User: The target is the GAE domain of the probable ADP-ribosylation factor-binding protein C1F3.05 from Schizosaccharomyces pombe: TNSSLTSILQSDSLMISTQLTSVQKSSGFASYSVQFSNCSLTWPVSEVVFQVAVVKSLKLQLLPHTGDAIIAPGKQNAAHEIMNITNIPADASDLRIRWRVQWIIGTDHRVEQGESHLPL

The starting design is a 90-residue minibinder: QGLAFAESLLAALKSLISEEEYQEVNAWFQEKKKEFEEKEKEREKKRKEKRKKKKEAEEEELQEFDDEEIEDRWKIEAVLQRLYLRKRAQ

Predicted structure:
Amino acid sequence: TNSSLTSILQSDSLMISTQLTSVQKSSGFASYSVQFSNCSLTWPVSEVVFQVAVVKSLKLQLLPHTGDAIIAPGKQNAAHEIMNITNIPADASDLRIRWRVQWIIGTDHRVEQGESHLPL
Amino acid sequence: QGLAFAESLLAALKSLISEEEYQEVNAWFQEKKKEFEEKEKEREKKRKEKRKKKKEAEEEELQEFDDEEIEDRWKIEAVLQRLYLRKRAQ
């Protein structure tokens, strides 16, 4: 098992990280835990809408958000999603994902997007 | 890929909202699902036409993101994700 966290987003309010939690190379399967943290010491984070896509050759299954629907100031790893990816080639060393996330910090709306490489 | 995540969000919402609200959200989703599936058929027709000669085109295409599908899917998912989170916060 891989216990290290890989950063997807670091901002002054929301931090998103992933951790590979299961891999089955014979089936081309990997599962990741996505964790959400509030880096503001002042304002709560709410309505974290995290969206992910993979390239056409892969299949993605994202499960509904669990944990804190409202993340208290300073609370780390307070909310989670599970991201399962299949059809992974046997020789892949990482997985490229595209993502967009929207959230509310206090009453302010934020949006970020990007691409990341998940360790495999 | 399809709309499986959206389906799971709709299922999770069933225990969080009234039956009347659920039927309204479900009716909306079924309409959007129909629209999405019609667009997927059109996208698949375009892929088939591009593959006429065609291993190289297929390999390049498989390594790319489908930008139109992603935006169509994300719009539907975001509505359900936001509703789900708001109801969980109540």

Where does it sit?

Advisor: The binder's fourth helix lies along the target strand V49 to A53, with binder W74 at the center and acidic side chains meeting target R98 and R100. Its first helix covers target L62 to P64. Binder F65, in a loop, rests in a groove between target A53 to V55 and R96 to R98.

All structures and outcomes here are a prediction model's reading of the interface, not laboratory measurements. Mutations always refer to the binder, and each mutant is built on and compared with the incumbent, the best design so far.

User: What does F5Y/K53E/Q63N/D67E do?

Advisor: It comes out ahead in the prediction and becomes the incumbent. Like their predecessors, Y5 covers target L62 to P64, N63 hydrogen-bonds through its backbone to target R96, and E67 pairs with target R98. Position 53 makes no lasting contact either way. These unchanged contacts don't explain the gain.

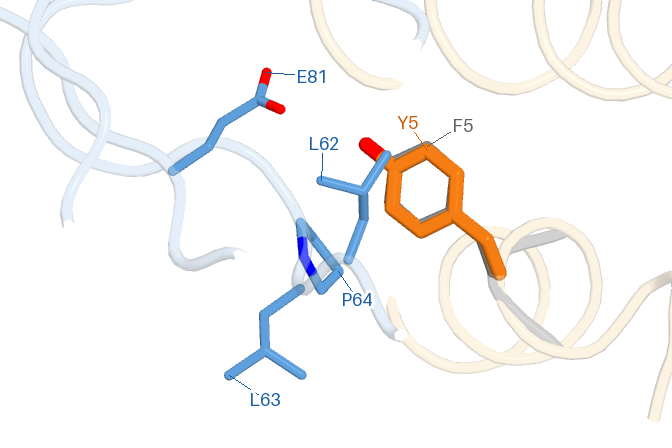
F5Y, with the old side chain in gray, the new one in orange, and target L62, L63, P64 and E81 in blue. In every panel, a dashed line is a polar contact in that particular model; the text follows the consensus of the predictions, so the two can differ.

User: What about L62Y/F65E/Y84A?

Advisor: Predicted binding is weaker, so the incumbent stays. E65 loses the groove contacts, A84 loses target P64 and H65, and Y62 contacts target K56 but no longer S57. Removing two aromatic rings from the interface probably costs useful packing.

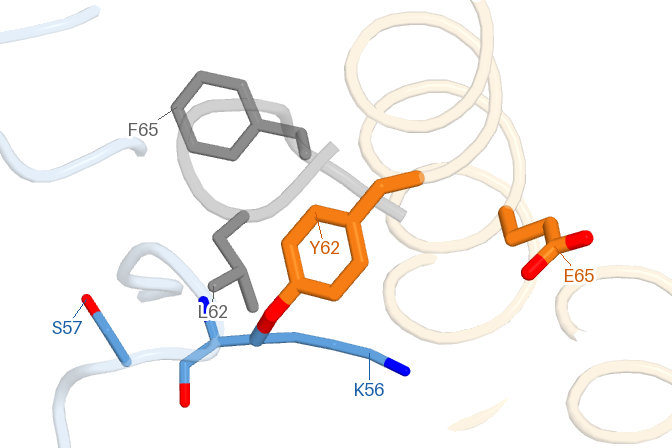
F65E and L62Y near target K56 and S57, with the old binder overlaid on the new pose.

User: And F65Y/Q81I/R82L?

Advisor: Predicted affinity decreases sharply. Y65 hydrogen-bonds to target R96 but loses A53 and I97. I81 and L82 still touch target V49, yet their nonpolar side chains cannot keep the hydrogen bonds to target F50 and Q102 or the salt bridge to target E47. Any of these losses could matter.

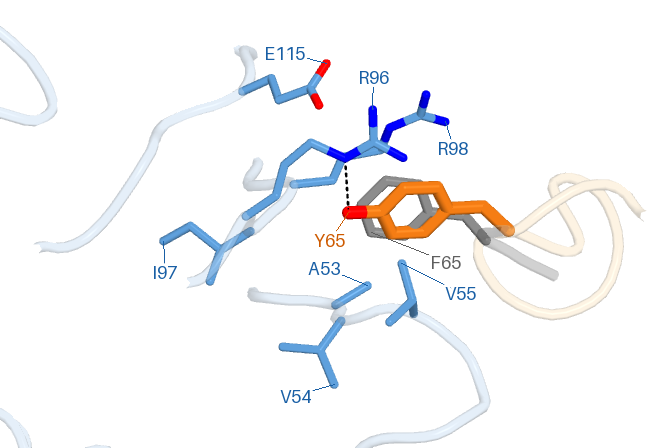
F65Y among target A53 to V55, R96 to R98 and E115.

User: How does K14R/S15P fare?

Advisor: It is computed to be favorable, and both mutations are kept. Neither position steadily touches the target before or after, but binder A12 now meets target P64. Proline restricts the backbone, so a shift in the first helix is one possible cause.

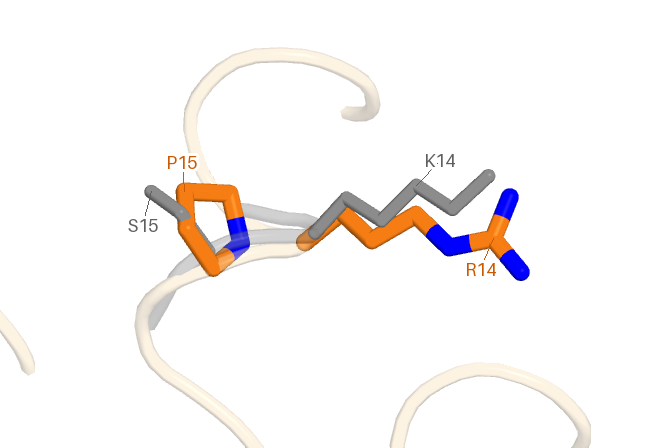
K14R and S15P, with no target residue near enough to show.

User: And L9M/N63Q/F65Y?

Advisor: Predicted binding is much weaker, and the mutant is dropped. M9 and Q63 preserve the contacts with target P64 and R96. Y65 adds a hydrogen bond to target E115 but again loses I97. Its hydroxyl may suit this groove poorly, although the other mutations could contribute.

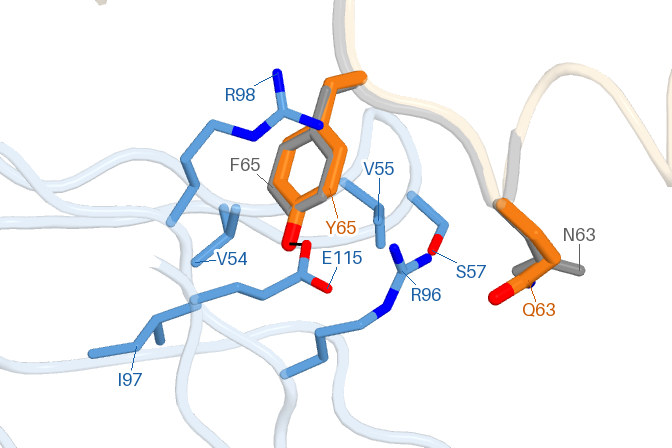
F65Y and N63Q beside target V54, V55, R96 to R98 and E115.

User: What happens with E58A/F65I/I70V?

Advisor: Predicted affinity increases, making this the new incumbent. I65 keeps target V54, V55 and R98 while giving up A53, R96, I97 and E115. V70 still touches target A53, and position 58 has no stable contact either way. The groove keeps a hydrophobic occupant, but the reduced contacts don't account for the improvement.

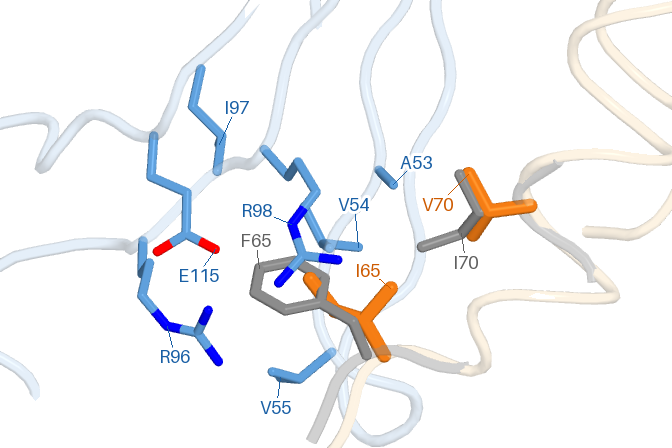
F65I and I70V with target A53 to V55, R96 to R98 and E115.

User: What about W74F/A78Y?

Advisor: It comes out behind in the prediction. F74 lacks tryptophan's ring NH and loses the hydrogen bond to the backbone of target V52, along with packing against A53 and W99. Y78 lies against target V49 and Q102, where alanine hardly reached the target, but that apparently doesn't compensate.

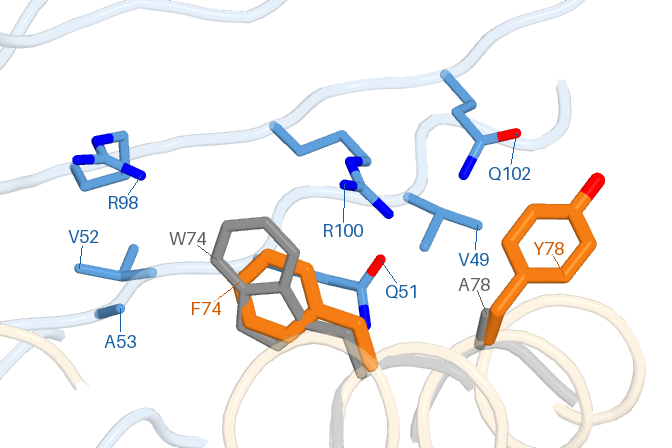
W74F and A78Y near target V49, Q51 to A53, R100 and Q102.

User: And S8A/K54D/L62A?

Advisor: It is predicted to be tolerated, with no clear gain, so the incumbent stands. A8 still meets target P64, and position 54 stays off the interface. A62 loses packing against target S57 but keeps its backbone hydrogen bonds there, suggesting that the leucine side chain is dispensable.

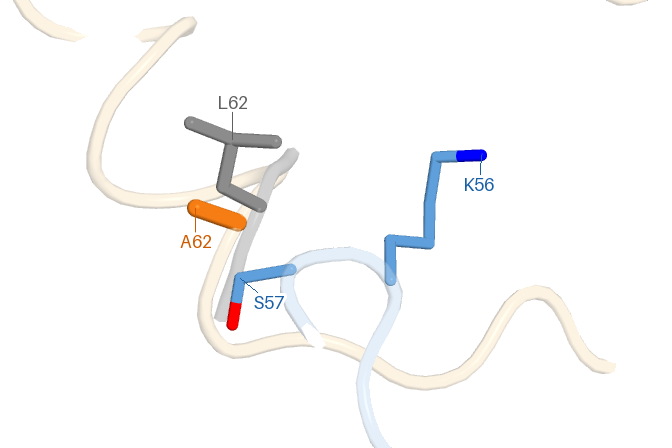
L62A beside target K56 and S57.

User: What does Y5F/E61Y/Q81L do?

Advisor: It is computed to be strongly unfavorable. F5 loses target P64, Y61 loses target K56, and binder L62 no longer bonds to target S57. L81 touches target V49 but, like isoleucine earlier, cannot bond to the backbone of target F50, which may be glutamine's main contribution.

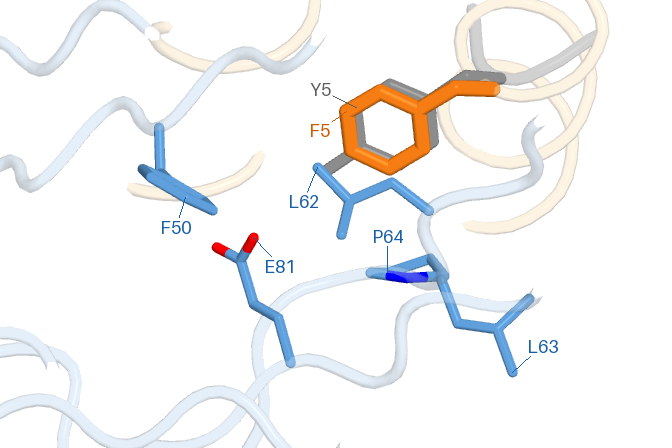
Y5F with target F50, L62 to P64 and E81.

User: And I65F/R88H?

Advisor: Predicted binding is far weaker, even though F65 recovers its broad groove contacts. H88 keeps the bond to target G67 and touches A69, but loses arginine's hydrogen bonds to target H65. That loss is a plausible cause, though this mutant alone cannot separate the two mutations.

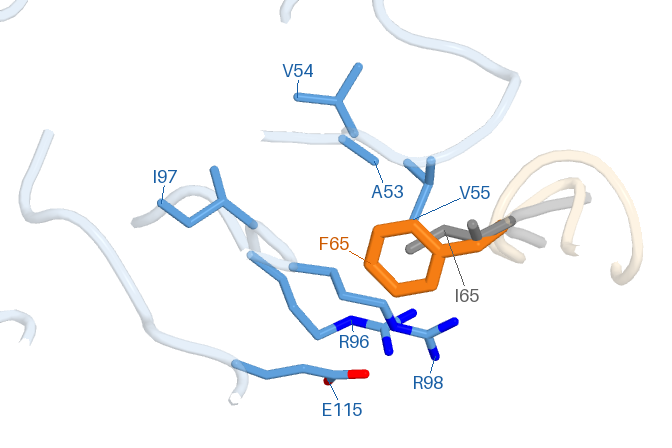
I65F among target A53 to V55, R96 to R98 and E115.

User: How about S8L/R86K?

Advisor: Predicted affinity is about the same, and neither mutation is kept. L8 only grazes target P64, which serine rested against. K86 stays against target E47 without arginine's salt bridge, so that bridge seems nonessential.

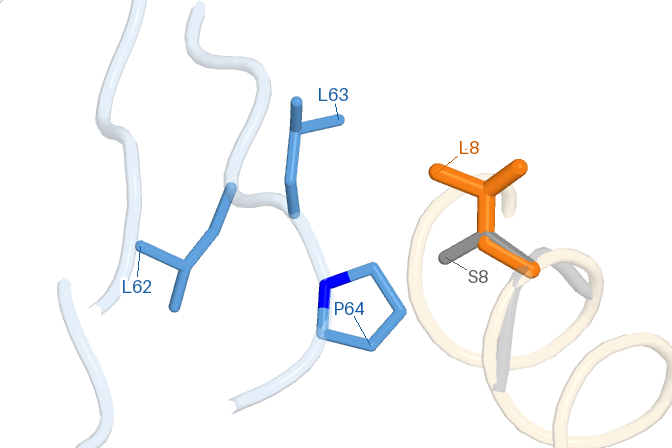
S8L near target L62, L63 and P64.

User: And Y5M/R82K/Y84Q?

Advisor: It is predicted to be very damaging. K82 retains the bond to target Q102, but M5 loses target L62 to P64, and Q84 scarcely reaches target P64 and H65. Binder L9 and A12 also leave P64. This patch probably favors broad aromatic rings, which stack well against proline.

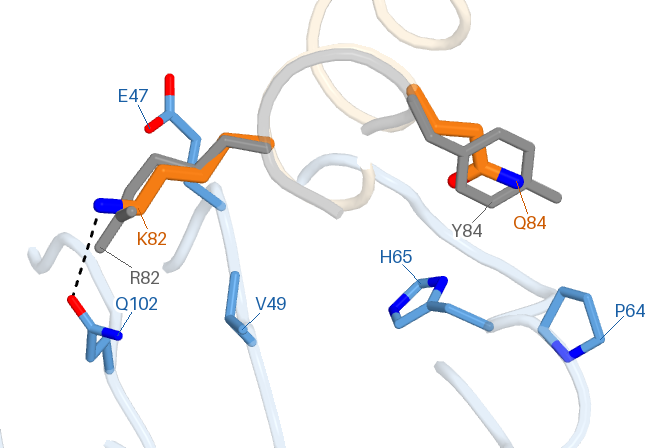
R82K and Y84Q with target E47, V49, P64, H65 and Q102.

User: What about R82Y/R86N/R88H?

Advisor: It comes out far behind in the prediction. Y82 trades the bond to target Q102 for contact with V49, N86 loses the salt bridge to target E47, and H88 again loses target H65. Arginine's reach and hydrogen-bond donors appear to suit this end of the site.

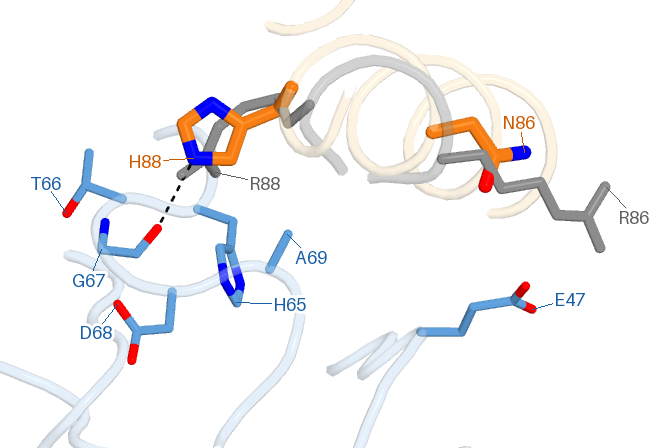
R88H and R86N near target E47 and H65 to A69.

User: And I17L/L62A/E67D/V70A?

Advisor: Predicted affinity decreases. Position 17 remains off the interface, A62 keeps its backbone bonds to target S57, and D67 still pairs with target R98. A70 hardly reaches target A53, and binder Q81 loses its bond to target F50. Since L62A is tolerated in an earlier prediction, those losses are likelier causes.

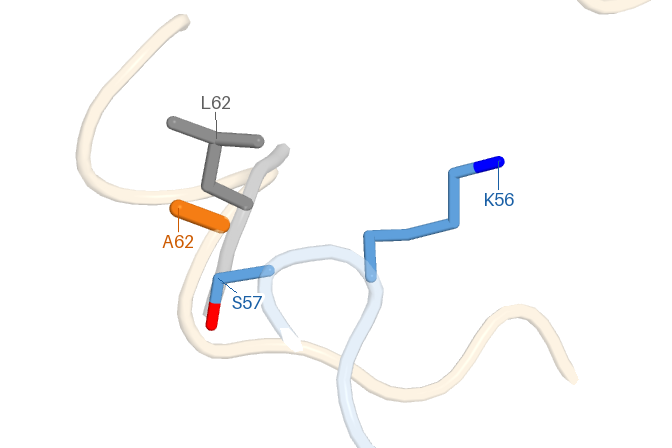
L62A next to target K56 and S57.

User: What does L62E/I65F do?

Advisor: Predicted binding is essentially unchanged, so the incumbent remains. E62 keeps the backbone bonds to target S57 and adds one to K56, while F65 spans the groove again. This points to R88H as the likely problem in I65F/R88H.

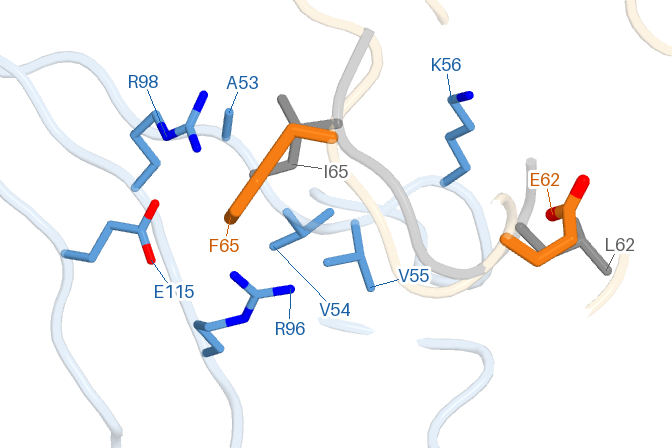
I65F and L62E with target A53 to K56, R96, R98 and E115.

User: And L62R/E71D/R82Y/R86A?

Advisor: It is computed to be highly unfavorable. R62 loses target S57, perhaps repelled by the neighboring target K56. The shorter D71 loses the salt bridge to target R100, Y82 the bond to target Q102, and A86 the bridge to target E47. No single loss can take the blame.

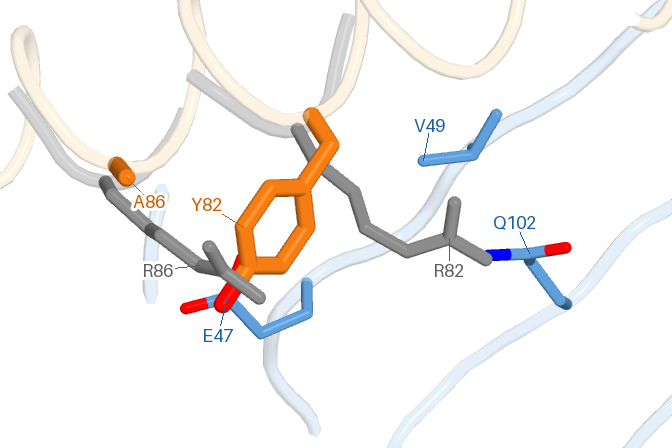
R82Y and R86A beside target E47, V49 and Q102.

User: What about L9I/Q81F/Y84T/R88Q?

Advisor: Predicted binding is much weaker, and the binder's placement is too uncertain to read new contacts. The replaced residues cover target V49 and P64 and bond to the backbone of target F50, H65 and G67, so several anchors may disappear together.

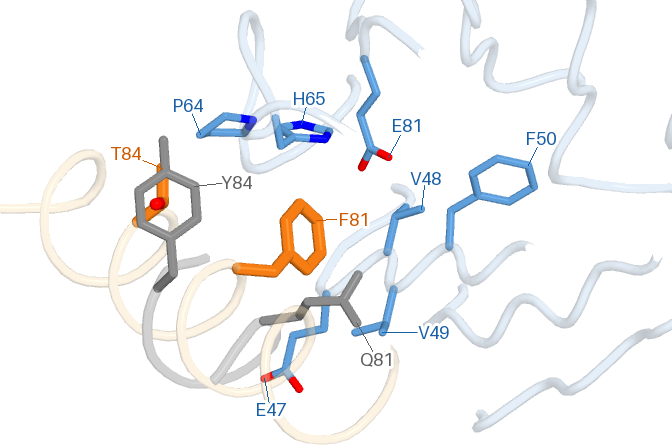
Q81F and Y84T with target E47 to F50, P64 and H65.

User: And R47D/I65E?

Advisor: Predicted affinity decreases greatly. D47 turns a like-charge encounter with target K56 into a salt bridge. However, E65 loses target R98 while bonding to the V54 backbone, and binder L62 loses its bonds to target S57. Placing a charge against the groove's valines probably outweighs the new bridge.

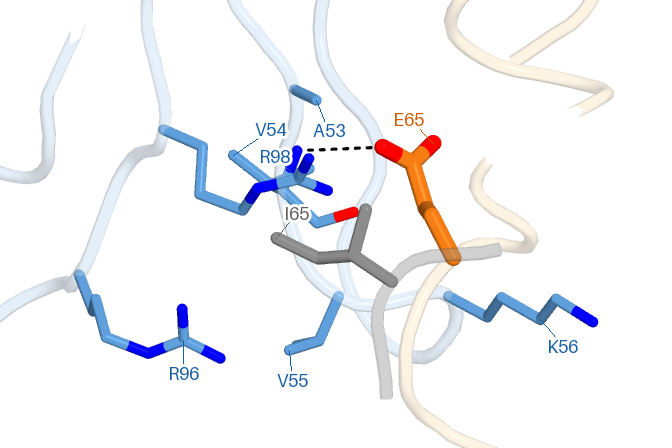
I65E among target A53 to K56, R96 and R98.

User: How does L62S/V70E/L85I fare?

Advisor: It comes out behind in the prediction. S62 preserves the backbone bonds to target S57. E70 adds a salt bridge to target R98, but binder I65 loses its contact there, and I85 swaps target V48 for A69. Disturbed packing may again cancel an added charge pair.

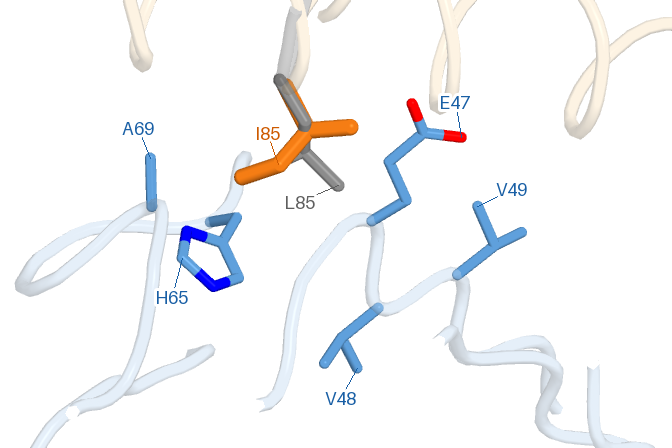
L85I near target E47 to V49, H65 and A69.

User: Which design is best overall?

Advisor: It is the incumbent carrying F5Y/K14R/S15P/K53E/E58A/Q63N/F65I/D67E/I70V. Its predicted binding is far stronger than the starting design's, and its interface is modelled with confidence.

Its sequence is: QGLAYAESLLAALRPLISEEEYQEVNAWFQEKKKEFEEKEKEREKKRKEKRKEKKEAAEEELNEIDEEEVEDRWKIEAVLQRLYLRKRAQ

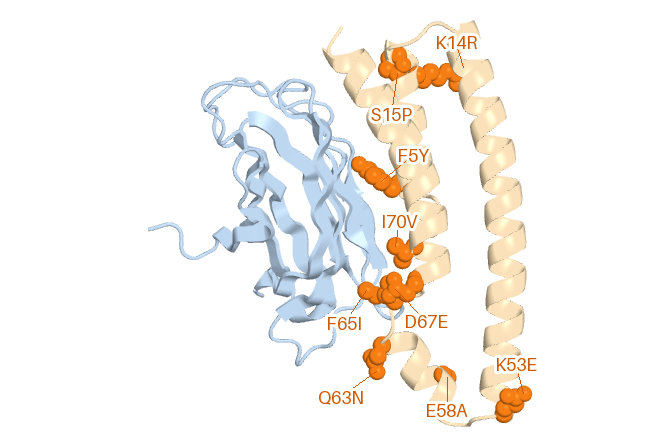
The whole final complex, with the target in pale blue, the binder in pale orange, and side chains that differ from the start as orange spheres.

User: What does this target want from a binder?

Advisor: The predictions favor a helix that combines packing with hydrogen bonds to the target's backbone: binder W74 to target V52, Q81 to target F50, Y84 to target H65, and R88 to target H65 and G67. They also favor aromatic rings at binder 5 and 84 around target P64, glutamates at 67 and 71 facing target R98 and R100, and a long hydrogen-bond donor at 82 for target Q102.

Binder 65 does best with isoleucine or phenylalanine, supported by valine at 70 and leucine at 85. Binder 62 seems to work through its backbone, with alanine and glutamate predicted to be tolerated.

The predictions argue against glutamate or tyrosine at binder 65, arginine at 62, nonpolar residues at 81, and smaller side chains at 74, 84 or 88. They do not reward extra salt bridges that come with lost packing. Because every mutant combines mutations, these preferences for single positions remain inferences.